The target is an HTH arsR-type domain-containing protein from bacteria.

Target sequence: MKDHDMLAVLKALSNETRLNILCWLREPEKLEPDLPEVIKQEFPGSVCVGSIQEKSGLAQSVISSYLASLLKSGLLESRRYGQYTYYRLNEKGIDAFLEQFAAKLKAKK

Starting antibody Fv, numbered sequentially along each chain: VH: QVQLVQSGAEVKKPGASVKVSCKAFGYTFTTYSIHWVRQAPGQGLEWVGWIMPLLDATRYAQKFQGRVTMTRDTSISTAYMELSRLRSDDTAVYYCARLGGTYPYYLDSWGQGTMVTVSS VL: DIQMTQSPSSVSASVGDRVTIACQASQYIGSKLNWYQQRPGKAPQLLIYKVTSLQSGVPSRFSGSGSGTDFTLTINSLQPEDFATYYCQQIKIFQSTFGGGTKLEIK

Predicted structure:
């Protein structure tokens, strides 16, 4: 991950609600306990956009903008099922960021 | 144009079951949820539940849990609502309606209604 | 479940009048509030969605307002075709509730 890409992730995380969305998606069953079977098979660990918006209490347009930011930075991934969009953590993107960020800031020996 | 066409009126005795159909026209059936809403004579609207045809996912109002089943046949673009162990207070017009828009949603097209009469 | 309380339950008015109908949610619903019109013997029809947005074909004399828990439908310059019953609805991903309805009658 280059410094420019790492800065994009940091900008995406520089909002309390965007950070909270990531934390909520660590426990997706608390947001959407009855995930449809097709989603369990094809896109496990995901939640519907409406469940995220309801948890946040914020306007739908604000949540849509925040989710777009987190998608673009590579921290989330999404799939569309008809009129519903499902989101989950992008573990590869998160791991890549954390590794590079730690390497950047940790003391070298 | 979006259109929902429901099956005809039914007369049932207490304890029987009824299955109402709702055939969709003018849109991609699987991409929109169908809600079911009933209205007893002279009364208001009461939400019964919904089905998400693409996912075959359902949710029912607590009042109907255990007595209602919502299904669909995607090959003929048709949703169904079956209500069992009928009582006289189940007498109502039953509507299907399409969930339109993006979140937050709204019911943008309604079927003509199906009168279900439960009498001894 | 979220309770939706409509008031008044009925109102008598004349053509040309301004009428307001209130809808209150038992808890915060933000903008998840829709209005439907039902003429006698007909299916309900969507009138207003997301609190303030008019459905295609709905006259501009209809307007919606409010947020959070308190919402209002306003009909300016009432017309003969507006005598109907009006319902508010809260709608979440997995659950919905209608208000009890407000019947608008000719005075």
């Amino acid at each position: 991950m280059k410094d420019h890409d790492m800065l994009a992730v940091l900008k995406a995380l520089s909002n309390e609600t965007r950070l909270n969305i990531l934390c909520w998606l660590r426990e997706p069953e608390k947001l959407e306990p009855d995930l449809p079977e097709v989603i369990k098979q094809e896109f496990p660990g995901s939640v519907c956009v409406g469940s995220i918006q309801e948890k946040s209490g914020l306007a739908q347009s604000v949540i849509s903008s925040y989710l777009a930011s987190l998608l673009k930075s590579g921290l989330l991934e999404s799939r569309r099922y008809g009129q519903y969009t499902y989101y989950r953590l992008n573990e590869k993107g998160i791991d890549a960021f954390l590794e590079q960020f730690a390497a950047k800031l940790k003391a070298k020996k | 144009q979006v259109q929902l066409v429901q099956s005809g009126a039914e007369v049932k005795k207490p304890g029987a079951s009824v299955k109402v159909s709702c055939k969709a026209f003018g849109y991609t059936f699987t991409t929109y949820s169908i809600h079911w809403v009933r209205q007893a004579p002279g009364q208001g609207l009461e939400w019964v539940g919904w089905i998400m045809p693409l996912l075959d996912a359902t949710r029912y109002a607590q009042k109907f849990q255990g007595r209602v089943t919502m299904t669909r046949d995607t090959s003929i673009s048709t949703a169904y609502m079956e209500l069992s162990r009928l009582r006289s207070d189940d007498t109502a017009v039953y509507y299907c309606a399409r969930l339109g828009g993006t979140y937050p949603y709204y019911l943008d097209s309604w079927g003509q209604g199906t009168m279900v009469t439960v009498s001894s | 479940d979220i309770q939706m309380t409509q008031s008044p339950s009925s109102v008598s008015a004349s053509v040309g009048d301004r009428v307001t109908i209130a809808c209150q949610a038992s808890q915060y619903i933000g903008s998840k509030l829709n209005w439907y019109q039902q003429r006698p013997g007909k299916a309900p029809q969507l009138l207003i969605y997301k609190v303030t947005s008019l459905q295609s074909g709905v006259p501009s004399r209809f307007s919606g307002s409010g947020s959070g828990t308190d919402f209002t439908l306003t009909i300016n310059s009432l017309q003969p075709e507006d005598f109907a019953t009006y319902y508010c609805q809260q709608i979440k991903i997995f659950q919905s509730t209608f208000g009890g309805g407000t019947k608008l009658e000719i005075k």

All structures and effects on binding here are computed predictions, plausible guesses rather than measurements.

Heavy Tyr103 lies against the target's Gly50, Gln53, Glu54 and Gln60, hydrogen-bonding to Gln53 and Glu54. Is the heavy Y103S variant expected to keep, gain or lose binding?

It is likely to lose a great deal, so the starting design remains the incumbent, the best so far on which each round builds. The variant cannot be placed reliably on the target. Serine keeps a hydroxyl, but presumably lacks the ring's reach and broad surface.

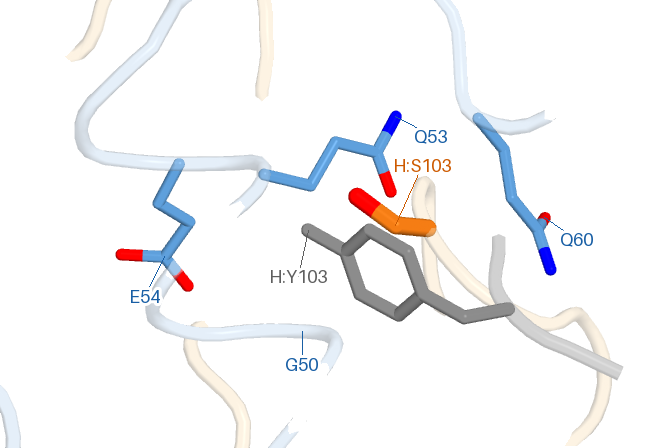
Heavy Y103S is shown with target Gly50, Gln53, Glu54 and Gln60, with the old side chain gray, the new one orange and target residues blue. The close-ups each come from a single predicted structure, whose polar contacts are dashed; a bond that most other predictions lack is treated as absent in the text.

Heavy Arg59 forms a salt bridge with Asp34 in a target loop. Does heavy R59Y weaken the interaction?

Yes, the predicted interaction is far weaker, and arginine stays. No dependable structure emerges, but a neutral tyrosine cannot pair its charge with an aspartate, which may account for the loss.

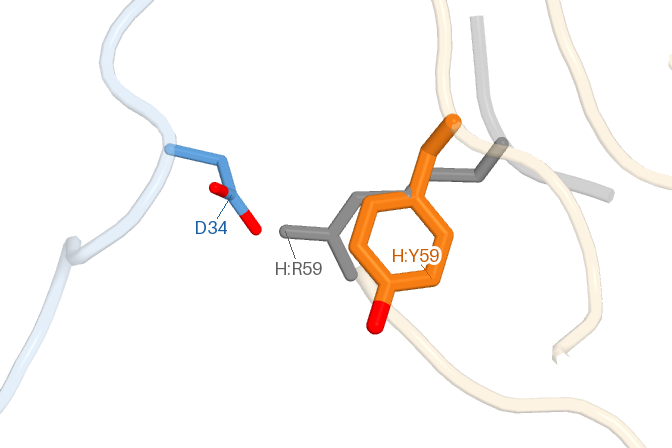
Heavy R59Y is shown beside target Asp34.

Heavy Leu99 makes a backbone hydrogen bond with target Gln83. Which better describes heavy L99G: a stronger binder than the incumbent, or a weaker one?

A much weaker one is predicted, with its position on the target uncertain. A backbone bond need not depend on the side chain, so that contact alone does not explain the result. Glycine may loosen the heavy CDR3 loop or leave a cavity.

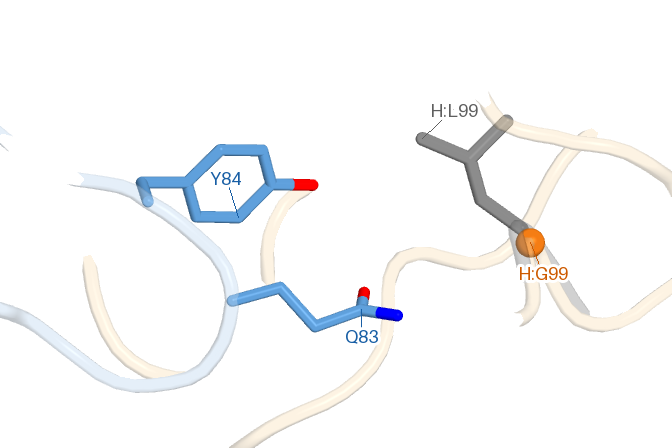
Heavy L99G is shown with target Gln83 and Tyr84.

Heavy Tyr105 rests on target Gln83 and Tyr84 and hydrogen-bonds to the Gln83 backbone. Does heavy Y105K gain or lose affinity compared with the incumbent?

It loses much of its predicted affinity, and its new contacts cannot be trusted. A flexible, charged lysine is probably a poor replacement for a flat ring against these uncharged residues.

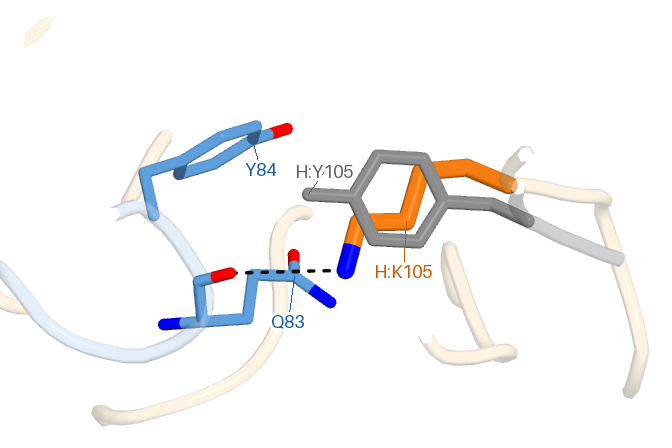
Heavy Y105K is shown with target Gln83 and Tyr84.

Heavy Pro104 sits against target Gln60, while light Lys32 only grazes target Gln53 and Glu54. Should heavy P104T + light K32Y be expected to keep, gain or lose binding?

It is likely to lose binding, and neither substitution is kept. The variant has no clear docking arrangement. Losing proline's rigidity or lysine's charge could each matter, and this round cannot separate them.

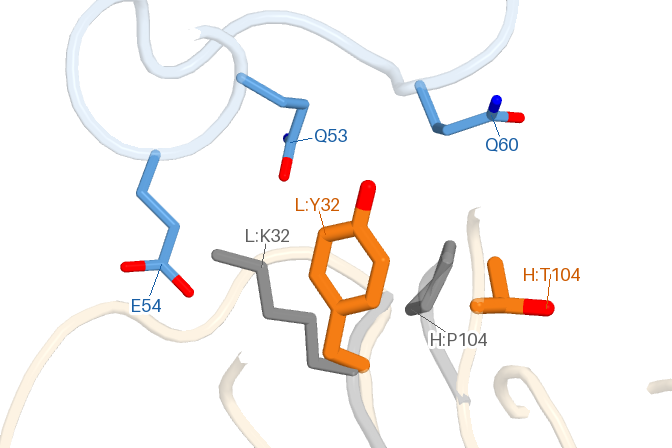
Heavy P104T + light K32Y is laid onto the earlier design's pose, with target Gln53, Glu54 and Gln60.

Light Lys92 lies against Glu54 on a target helix. Does light K92E weaken the interaction?

Yes, the computed interaction weakens, so lysine stays. The bound geometry is uncertain, but repulsion between the new glutamate and the target's Glu54 is a reasonable explanation.

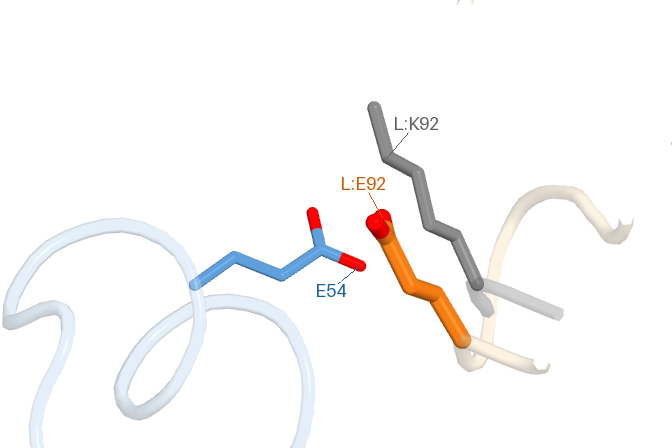
Light K92E is shown beside target Glu54.

Heavy Leu54 leans on target Tyr81, and heavy Gly100 just brushes target Gln83. Is heavy L54D + heavy G100A a stronger binder than the incumbent, or a weaker one?

It is predicted to be weaker and is set aside, with no reliable picture of its contacts. Aspartate may be costly to bury against an aromatic ring, or alanine may crowd the loop. Neither can be blamed alone.

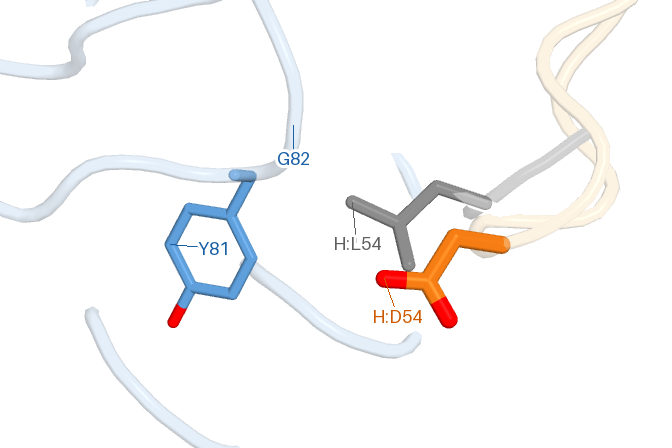
Heavy L54D is shown with target Tyr81 and Gly82.

Light Lys32 skims target Gln53 and Glu54, and light Gln95 has no lasting contact with the target. Does light K32D + light Q95I gain or lose affinity?

It gains predicted affinity and becomes the incumbent, carrying both substitutions forward. Light Asp32 only grazes target Ala59 and Gln60, and light Ile95 has no steady partner, but the binder shifts. Heavy Trp50, Met52 and Leu55 now meet target Tyr84, Gly82 and Tyr86, respectively, while heavy Ala57 leaves target Pro36 and heavy Tyr103 leaves target Gln53. The substituted residues' own contacts do not explain the gain, which may come from this repositioning.

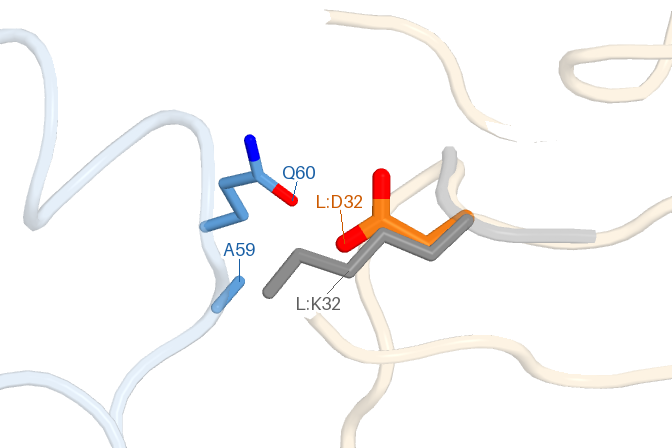
Light K32D is shown with target Ala59 and Gln60, the old binder laid onto the new pose.

In this incumbent, light Phe94 covers target Cys48, Gly50, Ser51 and Glu54. Is light F94I expected to keep, gain or lose binding?

It is likely to lose binding and is dropped. Isoleucine reaches only Gly50 and Glu54. Neighboring light Ile93 also loses its packing and backbone hydrogen bond with target Gln53, and heavy Tyr105 comes off target Tyr84. The shorter, branched side chain seems unable to span the surface that a ring covers.

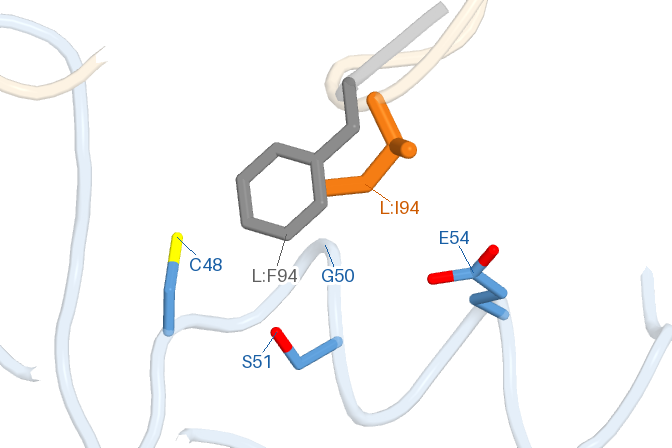
Light F94I is shown with target Cys48, Gly50, Ser51 and Glu54.

Light F94Y adds a hydroxyl to that same ring, which lies on target Cys48, Gly50, Ser51 and Glu54. Does it weaken the interaction?

No, the modelled interaction tightens, and this variant becomes the incumbent. The pose shifts, and light Tyr94 occupies a different patch, hydrogen-bonding to target Glu32 and Tyr86 and touching both along with Asp34, Leu35 and Pro36. Heavy Ser33 and Trp50 gain hydrogen bonds to target Gln83 and Tyr84, respectively, although heavy Met52 and Leu55 give up some packing. The hydroxyl, able to donate and accept hydrogen bonds, probably anchors the ring at its new site.

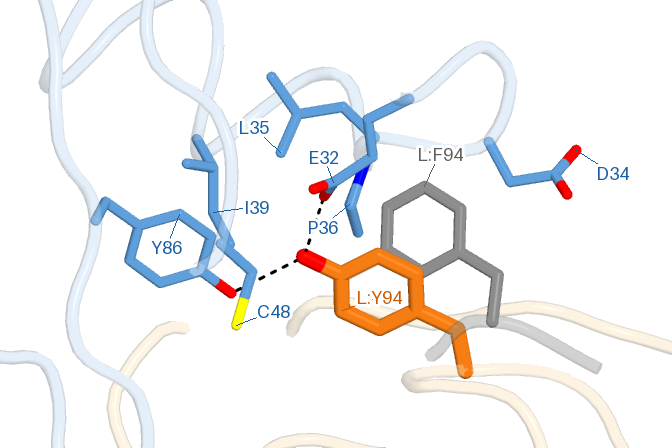
Light F94Y is shown with target Glu32, Asp34, Leu35, Pro36, Ile39, Cys48 and Tyr86, the old binder laid onto the new pose.

Heavy Gly100 makes only glancing contact with target Gln83. Which better describes heavy G100Q: a stronger binder than the incumbent, or a weaker one?

A far weaker one is predicted, with no convincing placement, so glycine stays. The loop may need glycine's small size or unusual backbone angles. That would fit the earlier loss with alanine here, although that round also changed another position.

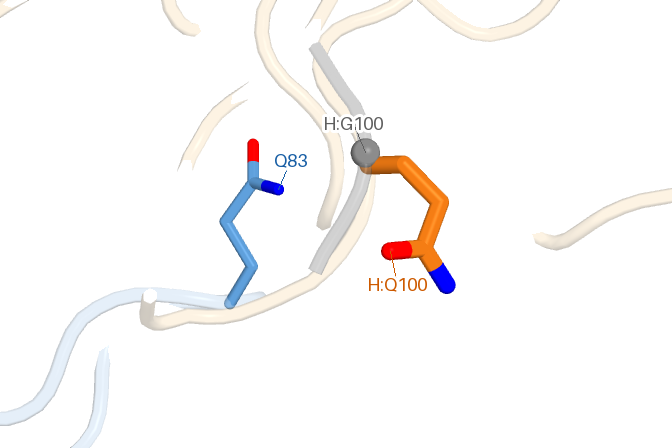
Heavy G100Q is laid onto the earlier design's pose beside target Gln83.

Heavy Tyr103 now contacts target Gly50, Gln53 and Gln60, with a backbone hydrogen bond to Gln60. Does heavy Y103N gain or lose affinity compared with the incumbent?

Its computed affinity falls sharply, and tyrosine is retained. Asparagine hydrogen-bonds to target Ser64 instead, and the binder moves, breaking the bonds from heavy Ser33 to target Gln83 and from heavy Trp50 to target Tyr84. New packing by heavy Met52 and Leu55 apparently cannot compensate. As with serine, a small polar group seems no substitute for the large ring.

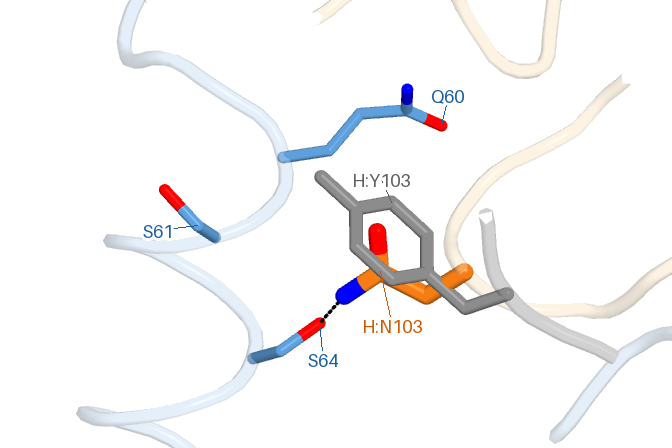
Heavy Y103N is shown with target Gln60, Ser61 and Ser64, the old binder laid onto the new pose.

Light Asp32 now sits close to target Glu54, which is also negatively charged. Is light D32R expected to keep, gain or lose binding?

It is likely to gain a great deal, and it becomes the incumbent. Arginine forms a salt bridge with Glu54. Elsewhere, heavy Arg59 trades a hydrogen bond to the target's Leu35 backbone for a salt bridge with Asp34 and contact with Pro36. Heavy Thr102 hydrogen-bonds to target Gln60, while heavy Leu55 and Gly101 lose contacts.

Turning repulsion into attraction probably drives the gain. Aspartate did replace a lysine in an earlier favorable round, but that lysine scarcely reached Glu54, and light Q95I came with it, so that result need not mean this position favors an acid.

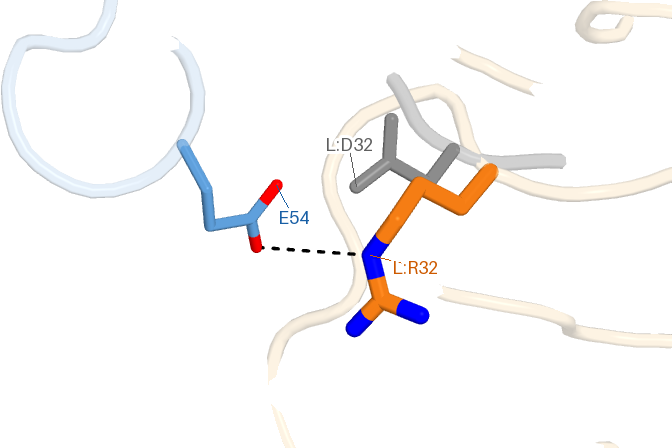
Light D32R is shown beside target Glu54.

Heavy Leu54 still rests on target Tyr81. Does heavy L54A weaken the interaction?

No, the predicted interaction is essentially unaffected, and the incumbent keeps its leucine. Alanine still touches Tyr81. Heavy Met52 and Leu55 pick up contacts, while heavy Tyr32 leaves target Gln83 and light Tyr94 leaves target Leu35. Leucine's bulk appears dispensable, suggesting that the loss with heavy L54D + heavy G100A reflects the added charge or the replaced glycine.

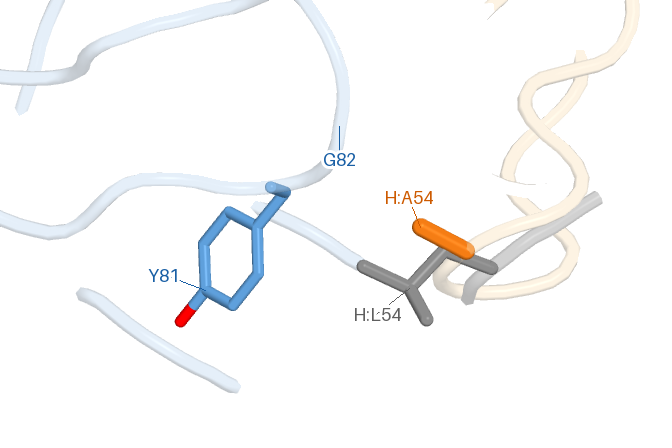
Heavy L54A is shown with target Tyr81 and Gly82.

Light Ile93 nestles against target Cys48, Gly50 and Tyr84. Is light I93N a stronger binder than the incumbent, or a weaker one?

A weaker one is expected, so isoleucine stays. Asparagine keeps contact with Cys48, hydrogen-bonds to target Ser51 and makes a backbone hydrogen bond with Tyr84. However, it no longer packs against Gly50 or Tyr84, and heavy Ser33 loses its hold on Tyr84. Nonpolar bulk seems to be worth more here than added hydrogen bonds.

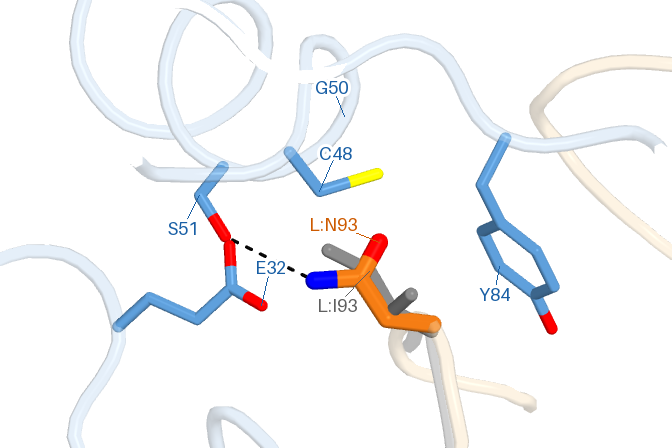
Light I93N is shown with target Glu32, Cys48, Gly50, Ser51 and Tyr84.

Heavy Ser33 makes backbone and side-chain hydrogen bonds with target Gln83, and both touches and hydrogen-bonds to target Tyr84. Does heavy S33H gain or lose affinity?

It suffers a large predicted loss and is not kept. No trustworthy complex emerges, but histidine's ring is probably too bulky for the space that serine occupies.

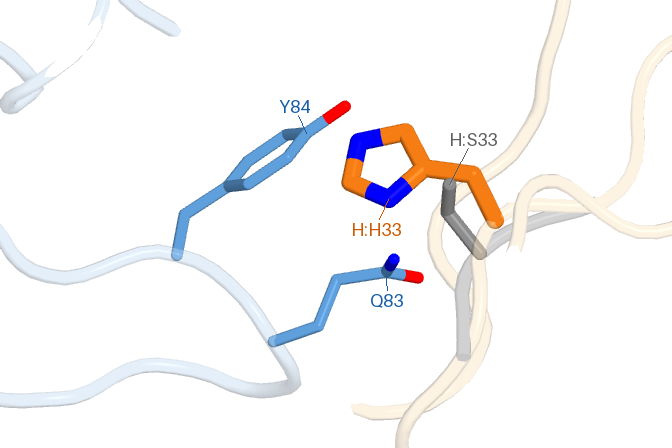
Heavy S33H is shown with target Gln83 and Tyr84.

Heavy S33N puts an amide in place of the same serine, which is bonded to target Gln83 and Tyr84. Is this variant expected to keep, gain or lose binding?

It is likely to lose much of its binding, and the incumbent stands. Asparagine retains the backbone bond with Gln83 and a hydrogen bond to Tyr84, but loses the side-chain bond to Gln83 and the packing against Tyr84. Other contacts rearrange, with light Lys92 leaving target Glu54. Together with the histidine result, this suggests a close fit that suits serine's short hydroxyl.

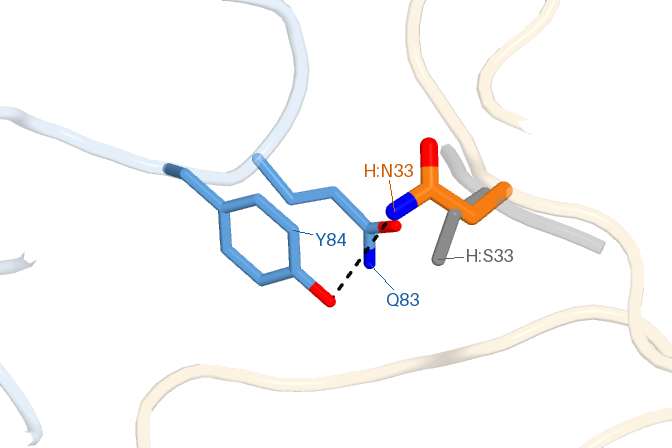
Heavy S33N is shown with target Gln83 and Tyr84.

The best design of the series differs from the start by light K32R + light F94Y + light Q95I. It is predicted to bind far better than the start, with a confidently modelled interface.

Final sequence: VH: QVQLVQSGAEVKKPGASVKVSCKAFGYTFTTYSIHWVRQAPGQGLEWVGWIMPLLDATRYAQKFQGRVTMTRDTSISTAYMELSRLRSDDTAVYYCARLGGTYPYYLDSWGQGTMVTVSS VL: DIQMTQSPSSVSASVGDRVTIACQASQYIGSRLNWYQQRPGKAPQLLIYKVTSLQSGVPSRFSGSGSGTDFTLTINSLQPEDFATYYCQQIKIYISTFGGGTKLEIK

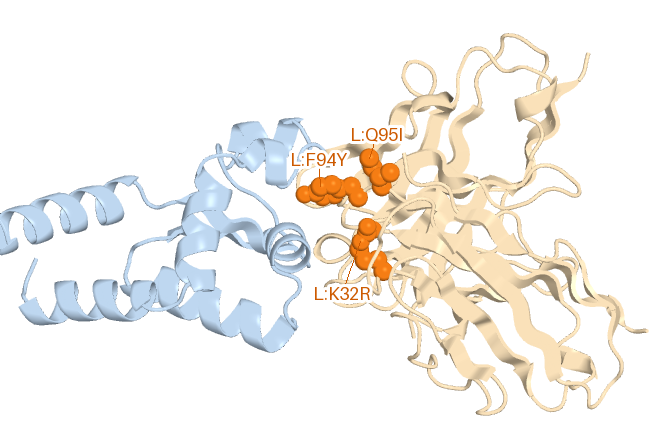
The whole final complex is shown with the target pale blue, the binder pale orange and the side chains that differ from the start as orange spheres.

The predictions favor a binder that fits closely around the target's Gln83 and Tyr84. Heavy Ser33 supplies a small hydroxyl, heavy Thr31 and Leu99 make backbone hydrogen bonds, and heavy Trp50 and Tyr105 provide aromatic packing, joined by nonpolar light Ile93. Heavy position 100 is best left as glycine, whereas heavy position 54 accepts alanine as well as leucine.

Around that core, they favor tyrosine at heavy 103, against the target helix bearing Gly50, Gln53 and Glu54, and at light 94, where it can hydrogen-bond to target Glu32 and Tyr86. The target's acids are best met by positive side chains: heavy Arg59 at Asp34, and light Arg32 and Lys92 at Glu54. Light Ile95 touches target Asp34, but its separate contribution is untested.

The predictions argue against placing acids beside target Glu54, enlarging heavy Ser33 or Gly100, stripping the side chain from heavy Leu99, making light Ile93 polar, or giving up the rings at heavy 103, heavy 105 and light 94.